How does a small protein grip a surface where greasy and charged groups lie side by side? The target, a 14-3-3 domain-containing protein from Cannabis sativa, offers a mostly helical site with isoleucines and tyrosines set among arginines, lysines and glutamates. A binder must cover the nonpolar patches while leaving nearby charges a partner or access to water.

Target sequence: MAVTREDNVYMVKSRCWWAHIRGAKPILRCLQEYMVGPRRASWRIVSSIEQKEETRGNVEHVSTIKEYRSKIETELASIFDDILDLLERKLVPSATAAESKVFYLKMKGDIHRYLAEFQNGSD

Starting minibinder, with four helices: MKMDRDEVLADLMPHFAEVLFVLDVMLESGGDVDDFLEALDESNEHEKDDDRLAKMKDLVDKILDSGDVDDPQEAMDAAEEFFTKEIKRVLEA

A model of the two together, with the target as the first chain:
């Protein structure tokens, strides 16, 4: 039986929730490692295939590939929203160490950079 | 001692799910496995900030061990078989 991406999301989120015992950084690392990273990898691969097919003039292939890329982008945007909400609602307000604030601000910056990559693609 | 089955599965499943996703792209868009492998290699060379593409390449290399799978559906079948064996191996460790 194939593992669906929705099944994977529920399993990983449950795993990350249980990892929160040591605080927020383990939760954020878990989400980045198991939800964001793999999807960004597939996003880059699919974008590469799309660009190649566009250069070849394969309009129907490009249309199909765009649907898949859009699904990844929608999933990533939802994950990013959850992470940003956690950062703004809980993690930044409770951060006292400068190192923790730097870590959270870097993560927010990375998320915005990733989102900008979606907006620079031609739809 | 075991660091533990849940962590190994949590690492495997997301990358495996993304491999299946891209193979489905190839199947539905009329591409083949070589197009996927080329894109994976090029993306891995371009993006050097993390090793997720390298993890996906390692996984794909293990899935396509025989090296002669051009058909995306055959590759998907091989991937499901590999994942089933890998889950069983992890649960038995």
């Amino acid at each position: 039986m194939a593992v669906t991406r929705e099944d994977n999301v529920y399993m990983v989120k449950s795993r990350c929730w249980w990892a929160h015992i040591r605080g927020a950084k383990p939760i954020l690392r878990c989400l980045q490692e198991y939800m964001v990273g793999p999807r960004r990898a597939s996003w880059r691969i699919v974008s590469s295939i799309e660009q190649k097919e566009e250069t070849r003039g394969n309009v129907e292939h490009v249309s199909t590939i765009k649907e898949y890329r859009s699904k990844i982008e929608t999933e990533l945007a939802s994950i990013f929203d959850d992470i940003l909400d956690l950062l703004e609602r809980k993690l930044v307000p409770s951060a006292t160490a400068a190192e923790s604030k730097v870590f959270y601000l870097k993560m927010k910056g990375d998320i915005h950079r990733y989102l900008a990559e979606f907006q620079n693609g031609s739809d | 001692m075991k660091m533990d089955r849940d962590e190994v599965l949590a690492d495997l499943m997301p990358h495996f799910a993304e491999v299946l996703f891209v193979l489905d792209v190839m199947l539905e868009s009329g591409g083949d496995v070589d197009d996927f492998l080329e894109a994976l290699d090029e993306s891995n060379e371009h993006e050097k900030d993390d090793d997720r593409l390298a993890k996906m390449k390692d996984l794909v290399d293990k899935i396509l061990d025989s090296g002669d799978v051009d058909d995306p559906q055959e590759a998907m079948d091989a991937a499901e078989e590999f994942f089933t064996k890998e889950i069983k191996r992890v649960l038995e460790a």

All structures and outcomes here are computed rather than measured, so the effects on binding may be mistaken. Each variant is compared with the parent, the best design so far, and every change is in the binder.

Is F16D/L53F/K55Q predicted to weaken or strengthen binding? F16 in helix 1 rests on target V3. In helix 3, L53 lies against target A41 and I45, and K55 grazes target E33.

Result: It weakens predicted binding greatly, leaving no reliable pose. Aspartate is a poor substitute in a nonpolar contact, but the three effects cannot be separated.

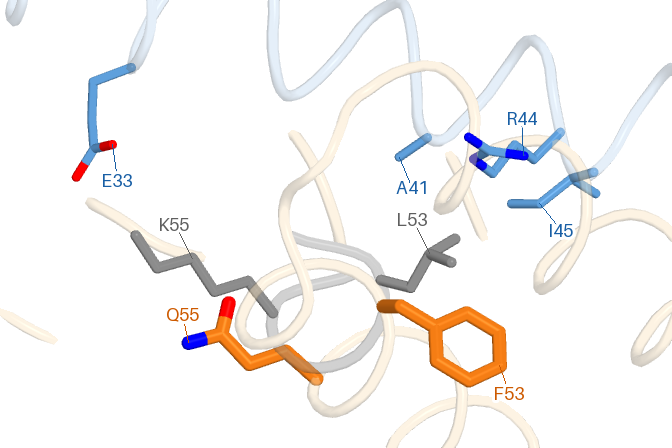
L53F and K55Q on the parent's pose near target E33, A41 and I45, with old side chains gray, new ones orange and target residues blue. Dashes in these pictures mark polar contacts in a single prediction; a bond that most other predictions lack is treated as absent in the text.

Does L53W strengthen or weaken the modelled complex? Here the leucine against target A41 and I45 changes alone.

Result: It weakens it sharply, and the model cannot place the binder with confidence. Tryptophan is probably too bulky for the space leucine fills.

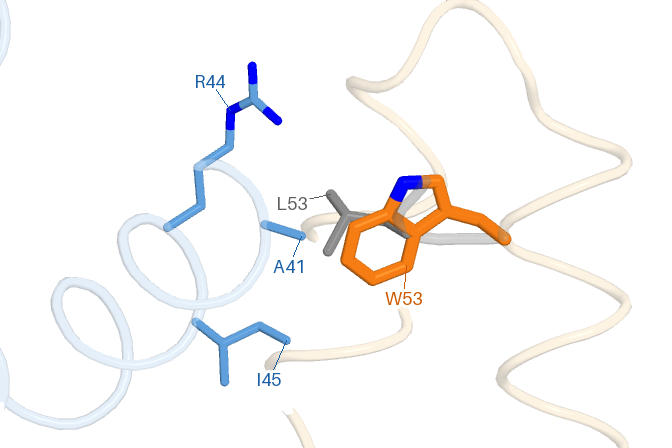
L53W beside target A41, R44 and I45.

Is predicted binding preserved, improved or reduced by F21I/D35E/E80L? F21 in helix 1 packs against target R5, Y68, K71 and I72. D35 in helix 2 sits near the like charge of target E53, and E80 in helix 4 brushes target A2.

Result: Greatly reduced, with the pose uncertain. Branched isoleucine may not reach as far as the ring, though either other change could contribute.

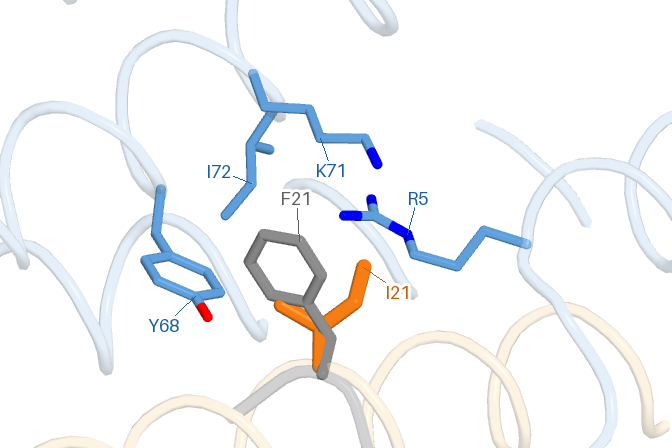
F21I on the parent's pose, with target R5, Y68, K71 and I72.

Which is expected to bind more strongly, V25M/E28A/F36H or the parent? In helix 1, V25 touches target I65 and Y68, and E28 also meets that tyrosine. F36 in helix 2 covers target I45.

Result: The parent, by a wide predicted margin. The variant finds no dependable pose. Three packing contacts change together, so none can be singled out.

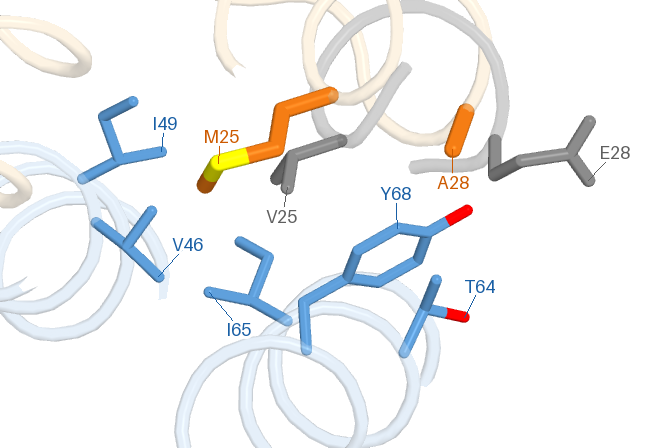
V25M and E28A on the parent's pose, near target T64, I65 and Y68.

True or false: E47M is predicted to bind less tightly than the parent. E47, in a loop, lies along target R44 and forms a salt bridge with it.

Result: True, much less tightly in the model, which settles on no clear arrangement. Methionine could still pack against arginine but cannot pair with its charge, so the salt bridge probably matters.

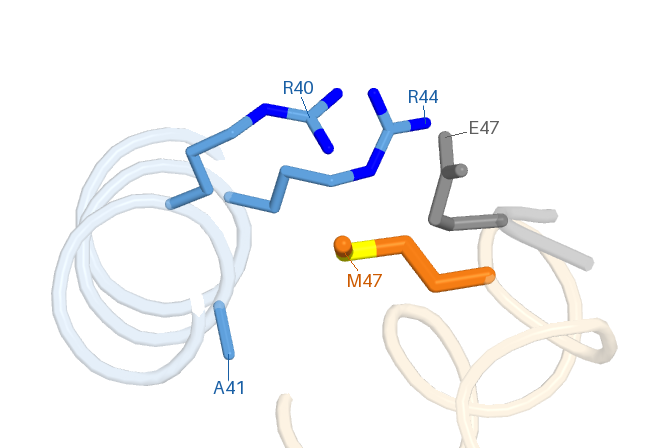
E47M with target R40, A41 and R44.

Does S29G weaken or strengthen predicted binding? S29, at the end of helix 1, touches target T64 and I65 and makes a backbone hydrogen bond to target H61.

Result: It weakens it severely, and the computed pose becomes unreliable. Glycine retains the backbone groups, so the likelier costs are lost side-chain packing and a floppier helix end.

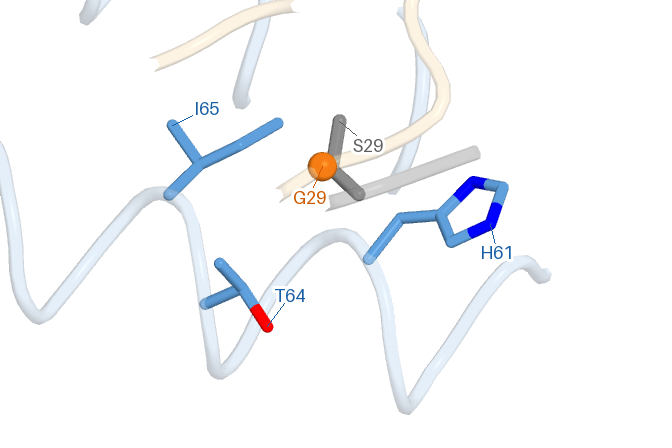
S29G beside target H61, T64 and I65.

Is E80A expected to strengthen or weaken the complex? E80 in helix 4 makes only glancing contact with target A2.

Result: It weakens the predicted complex, though less drastically than the earlier variants. Alanine has no lasting contact with the target, and so small a loss does not explain the decline.

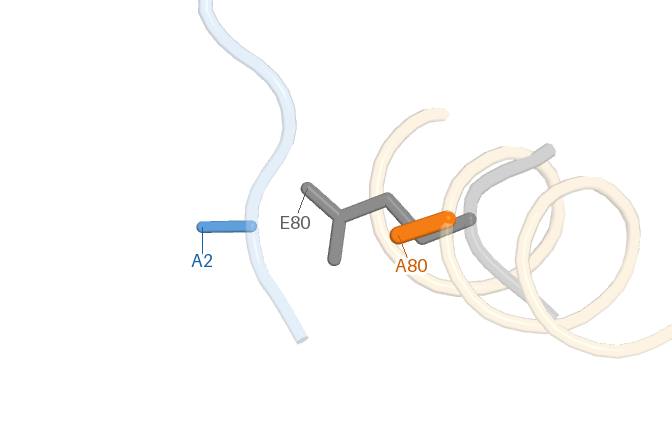
E80A near target A2.

Following E7A/D11L/M56V, is modelled binding preserved, improved or reduced? In helix 1, E7 forms a salt bridge with target R15 and D11 leans on target Y34. M56 in helix 3 reaches target A41 and I45.

Result: Heavily reduced, with no trustworthy pose. A charge pair disappears, an acid turns greasy and a long side chain shortens, and any of these might be responsible.

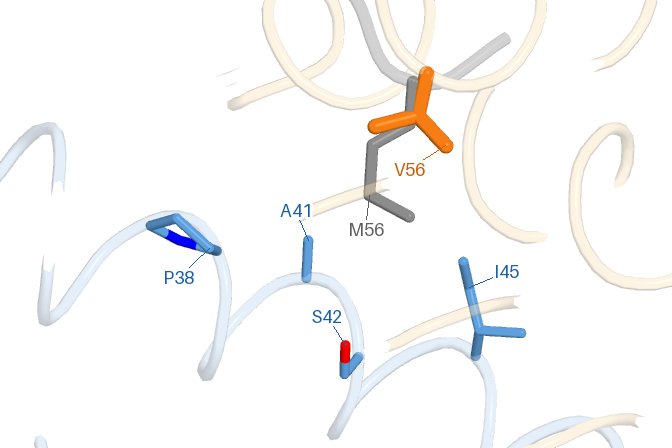
M56V with target P38, A41, S42 and I45.

Rank L9D against the parent: which is predicted to bind more strongly? L9 in helix 1 only just reaches target M11.

Result: The parent appears far stronger, and the variant's placement is doubtful. That faint contact explains little. Aspartate may instead disturb the binder's own helix or core.

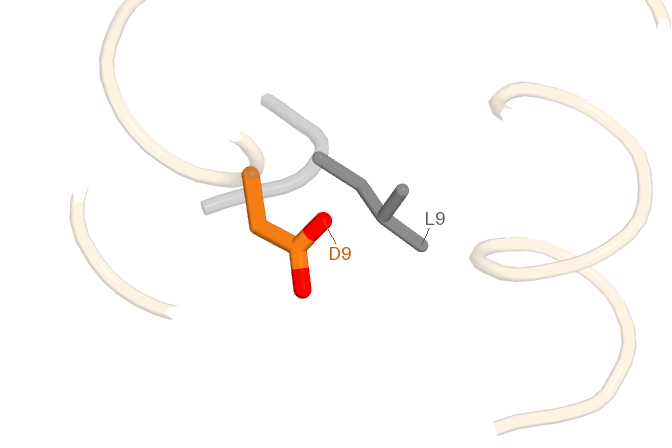
L9D, with no target residue close enough to be drawn.

True or false: E38L has lower predicted affinity than the parent. E38 in helix 2 forms a salt bridge with target K52.

Result: True, far lower in the model, without a convincing pose. Binder E42 pairs with the same lysine in the parent, but apparently cannot make up for the missing acid.

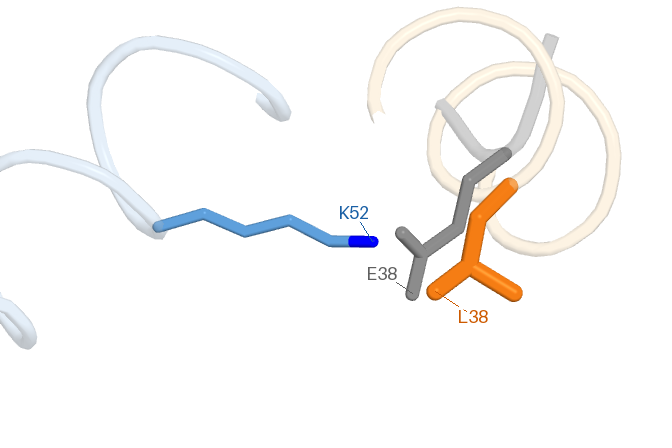
E38L on the parent's pose, beside target K52.

Should E28M weaken or strengthen computed binding? This time the helix 1 glutamate against target Y68 changes alone.

Result: It weakens it greatly, and no firm pose emerges. Methionine could also pack on a ring, so the contacts offer no clear reason. This position may need a polar tip.

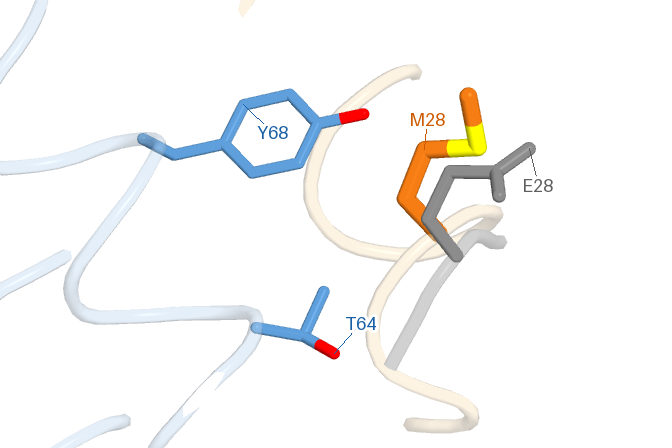
E28M on the parent's pose, near target T64 and Y68.

Does P14M/F21Q/E47N strengthen or weaken the predicted complex? P14 in helix 1 nestles against target N8, Y34 and P38. F21 occupies the patch around target Y68 and I72, and E47 pairs with target R44.

Result: It weakens it markedly, leaving the docking unresolved. Losing the charge at 47 fits the E47M outcome, but removing proline or making position 21 polar could also hurt.

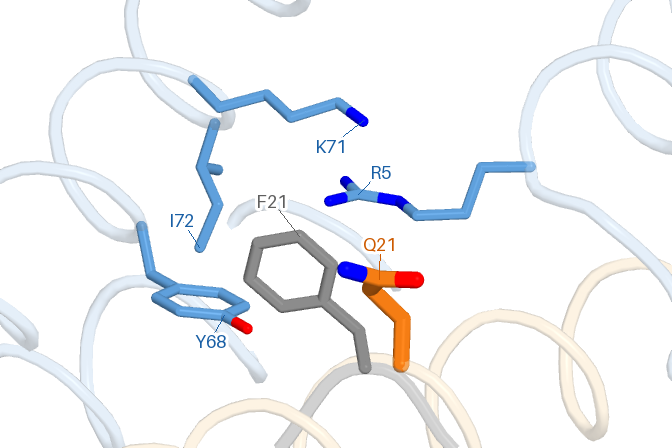
F21Q on the parent's pose, among target R5, Y68, K71 and I72.

Is binding predicted to be preserved, improved or reduced with E18V? E18 in helix 1 forms a salt bridge with target R5, hydrogen-bonds to target S42, and packs against target P38, R39 and S42.

Result: Greatly reduced in the model. Valine still touches target P38 and S42 but loses R39 and both polar bonds. Neighboring contacts shift too, with binder F21 leaving target R5 and binder E42 gaining a hydrogen bond to target S48. Packing alone seems unable to replace this glutamate's polar anchoring.

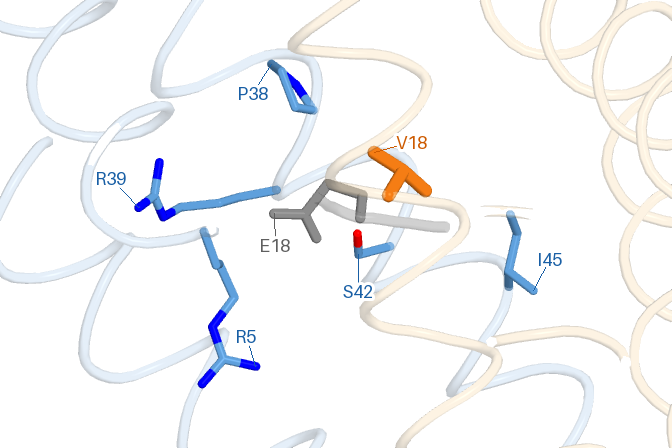
E18V with target R5, P38, R39 and S42.

Which should bind more strongly in the model, S29I or the parent? Again, the serine touches target T64 and I65, and its backbone bonds to target H61.

Result: The variant appears stronger and becomes the parent. Isoleucine keeps those contacts and adds packing against target E53 and H61. Binder D35 no longer sits close to target E53, although binder V25 and M56 lose touch with target I65 and I45, respectively. Together with S29G, this suggests that position 29 rewards a side chain that fills more space.

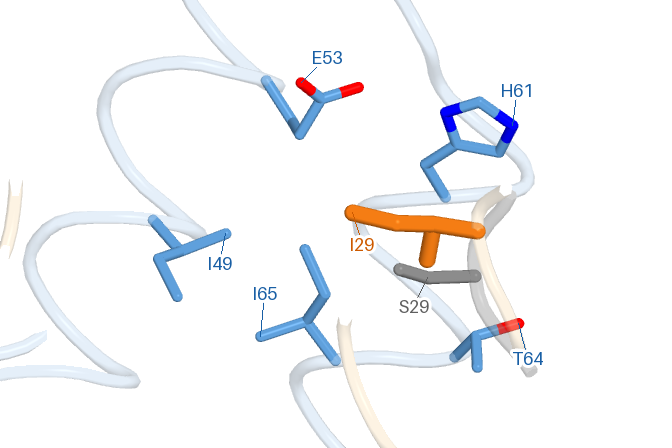
S29I among target E53, H61, T64 and I65.

True or false: D24L/V25F/L53E is expected to bind less tightly than the new parent. In helix 1, D24 hydrogen-bonds to target Y68, and both D24 and V25 pack against it. L53 still covers target A41 and I45.

Result: True, predicted binding falls steeply and the pose is uncertain. A lost hydrogen bond, a crowding ring and a charge on a nonpolar patch are all plausible causes.

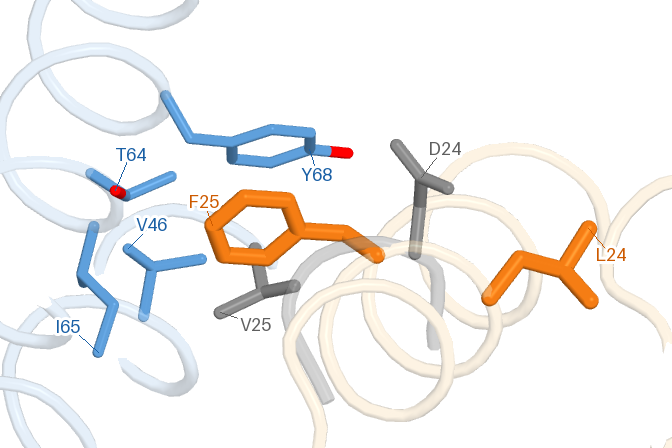
D24L and V25F near target T64, I65 and Y68.

Is I87L computed to weaken or strengthen binding? I87 in helix 4 rests on target M1.

Result: Neither. Predicted binding is about steady, and the parent stays. Leucine makes no persistent target contact, suggesting that this touch at the chain's tip contributes little.

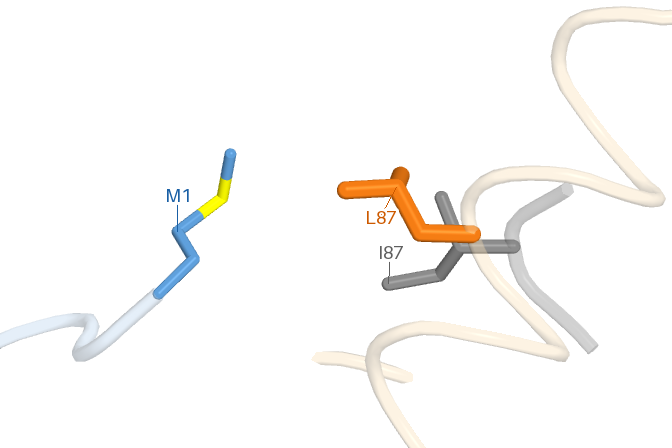
I87L beside target M1.

Does F21M strengthen or weaken the modelled complex? The helix 1 phenylalanine still meets target R5, Y68, K71 and I72.

Result: It does neither to any clear degree, so the change is not kept. Methionine reaches the same partners, while elsewhere binder D6 gains a salt bridge to target R15 and binder E18 nears the like charge of target E75. A long, flexible nonpolar chain apparently can stand in for the ring. Isoleucine and glutamine appeared only alongside other changes, so their own effects remain unknown.

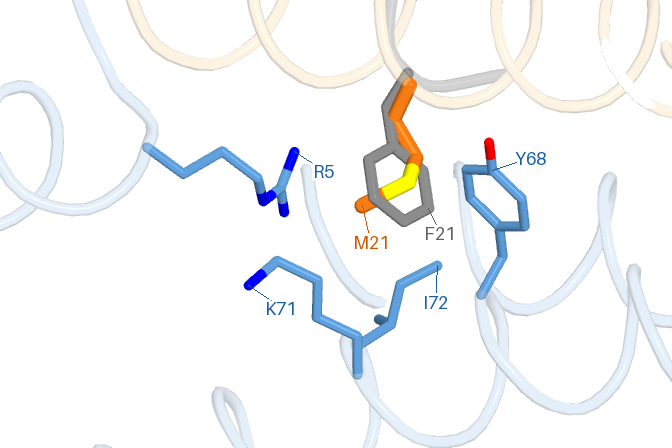
F21M among target R5, Y68, K71 and I72.

Is predicted binding preserved, improved or reduced following E7A/D50E/R52A? In this parent, E7 in helix 1 merely skims target K25 and Y34. Loop residue D50 forms a salt bridge with target R40, while R52 in helix 3 touches target G37 and brings its own positive charge near that arginine.

Result: Improved in the model, and all three changes are kept. Binder A7 grazes target R15, E50 maintains the salt bridge, and A52 still touches target G37. Binder M56 regains target I45, though binder D35 again approaches target E53. Relief of repulsion at target R40 is a plausible reason, but no variant isolates it.

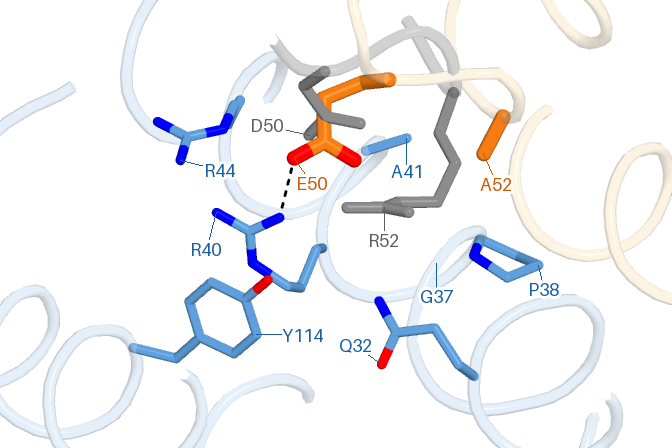
D50E and R52A near target G37, R40 and R44.

The best design overall carries E7A/S29I/D50E/R52A. It is predicted to bind better than the start, and its interface is modelled with confidence.

Final sequence: MKMDRDAVLADLMPHFAEVLFVLDVMLEIGGDVDDFLEALDESNEHEKDEDALAKMKDLVDKILDSGDVDDPQEAMDAAEEFFTKEIKRVLEA

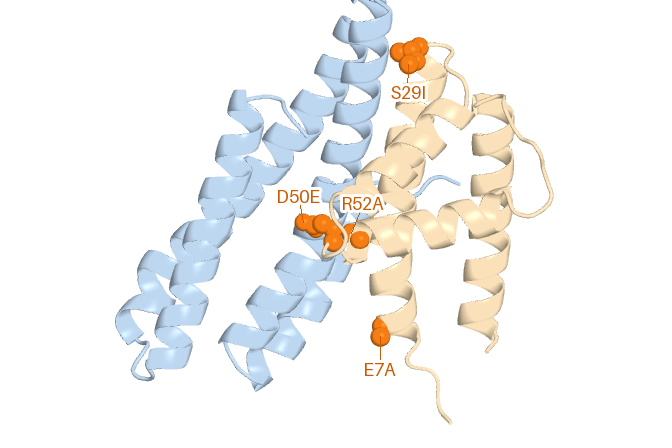
The whole final complex, with the target pale blue, the binder pale orange and side chains that differ from the start as orange spheres.

What, then, does this target want? The predictions favor binder acids facing its basic residues: E18 at target R5 and S42, E38 at target K52, and E47 at target R44. Replacing any one with a nonpolar residue is very costly in the model. An acid at 50 also pairs with target R40, where a nearby binder arginine may be better avoided.

For packing, the predictions favor isoleucine at 29 against target H61, T64 and I65, phenylalanine or methionine at 21 against target Y68 and I72, and leucine at 53 against target A41 and I45. Binder V22, F36, L40 and M56 complete the nonpolar cover over target I45, though none is tested alone.

The predictions argue against glycine at 29, tryptophan at 53 and methionine in place of E28. They also discourage aspartate at 9 and alanine at 80, where the original residues hardly meet the target yet still appear to matter.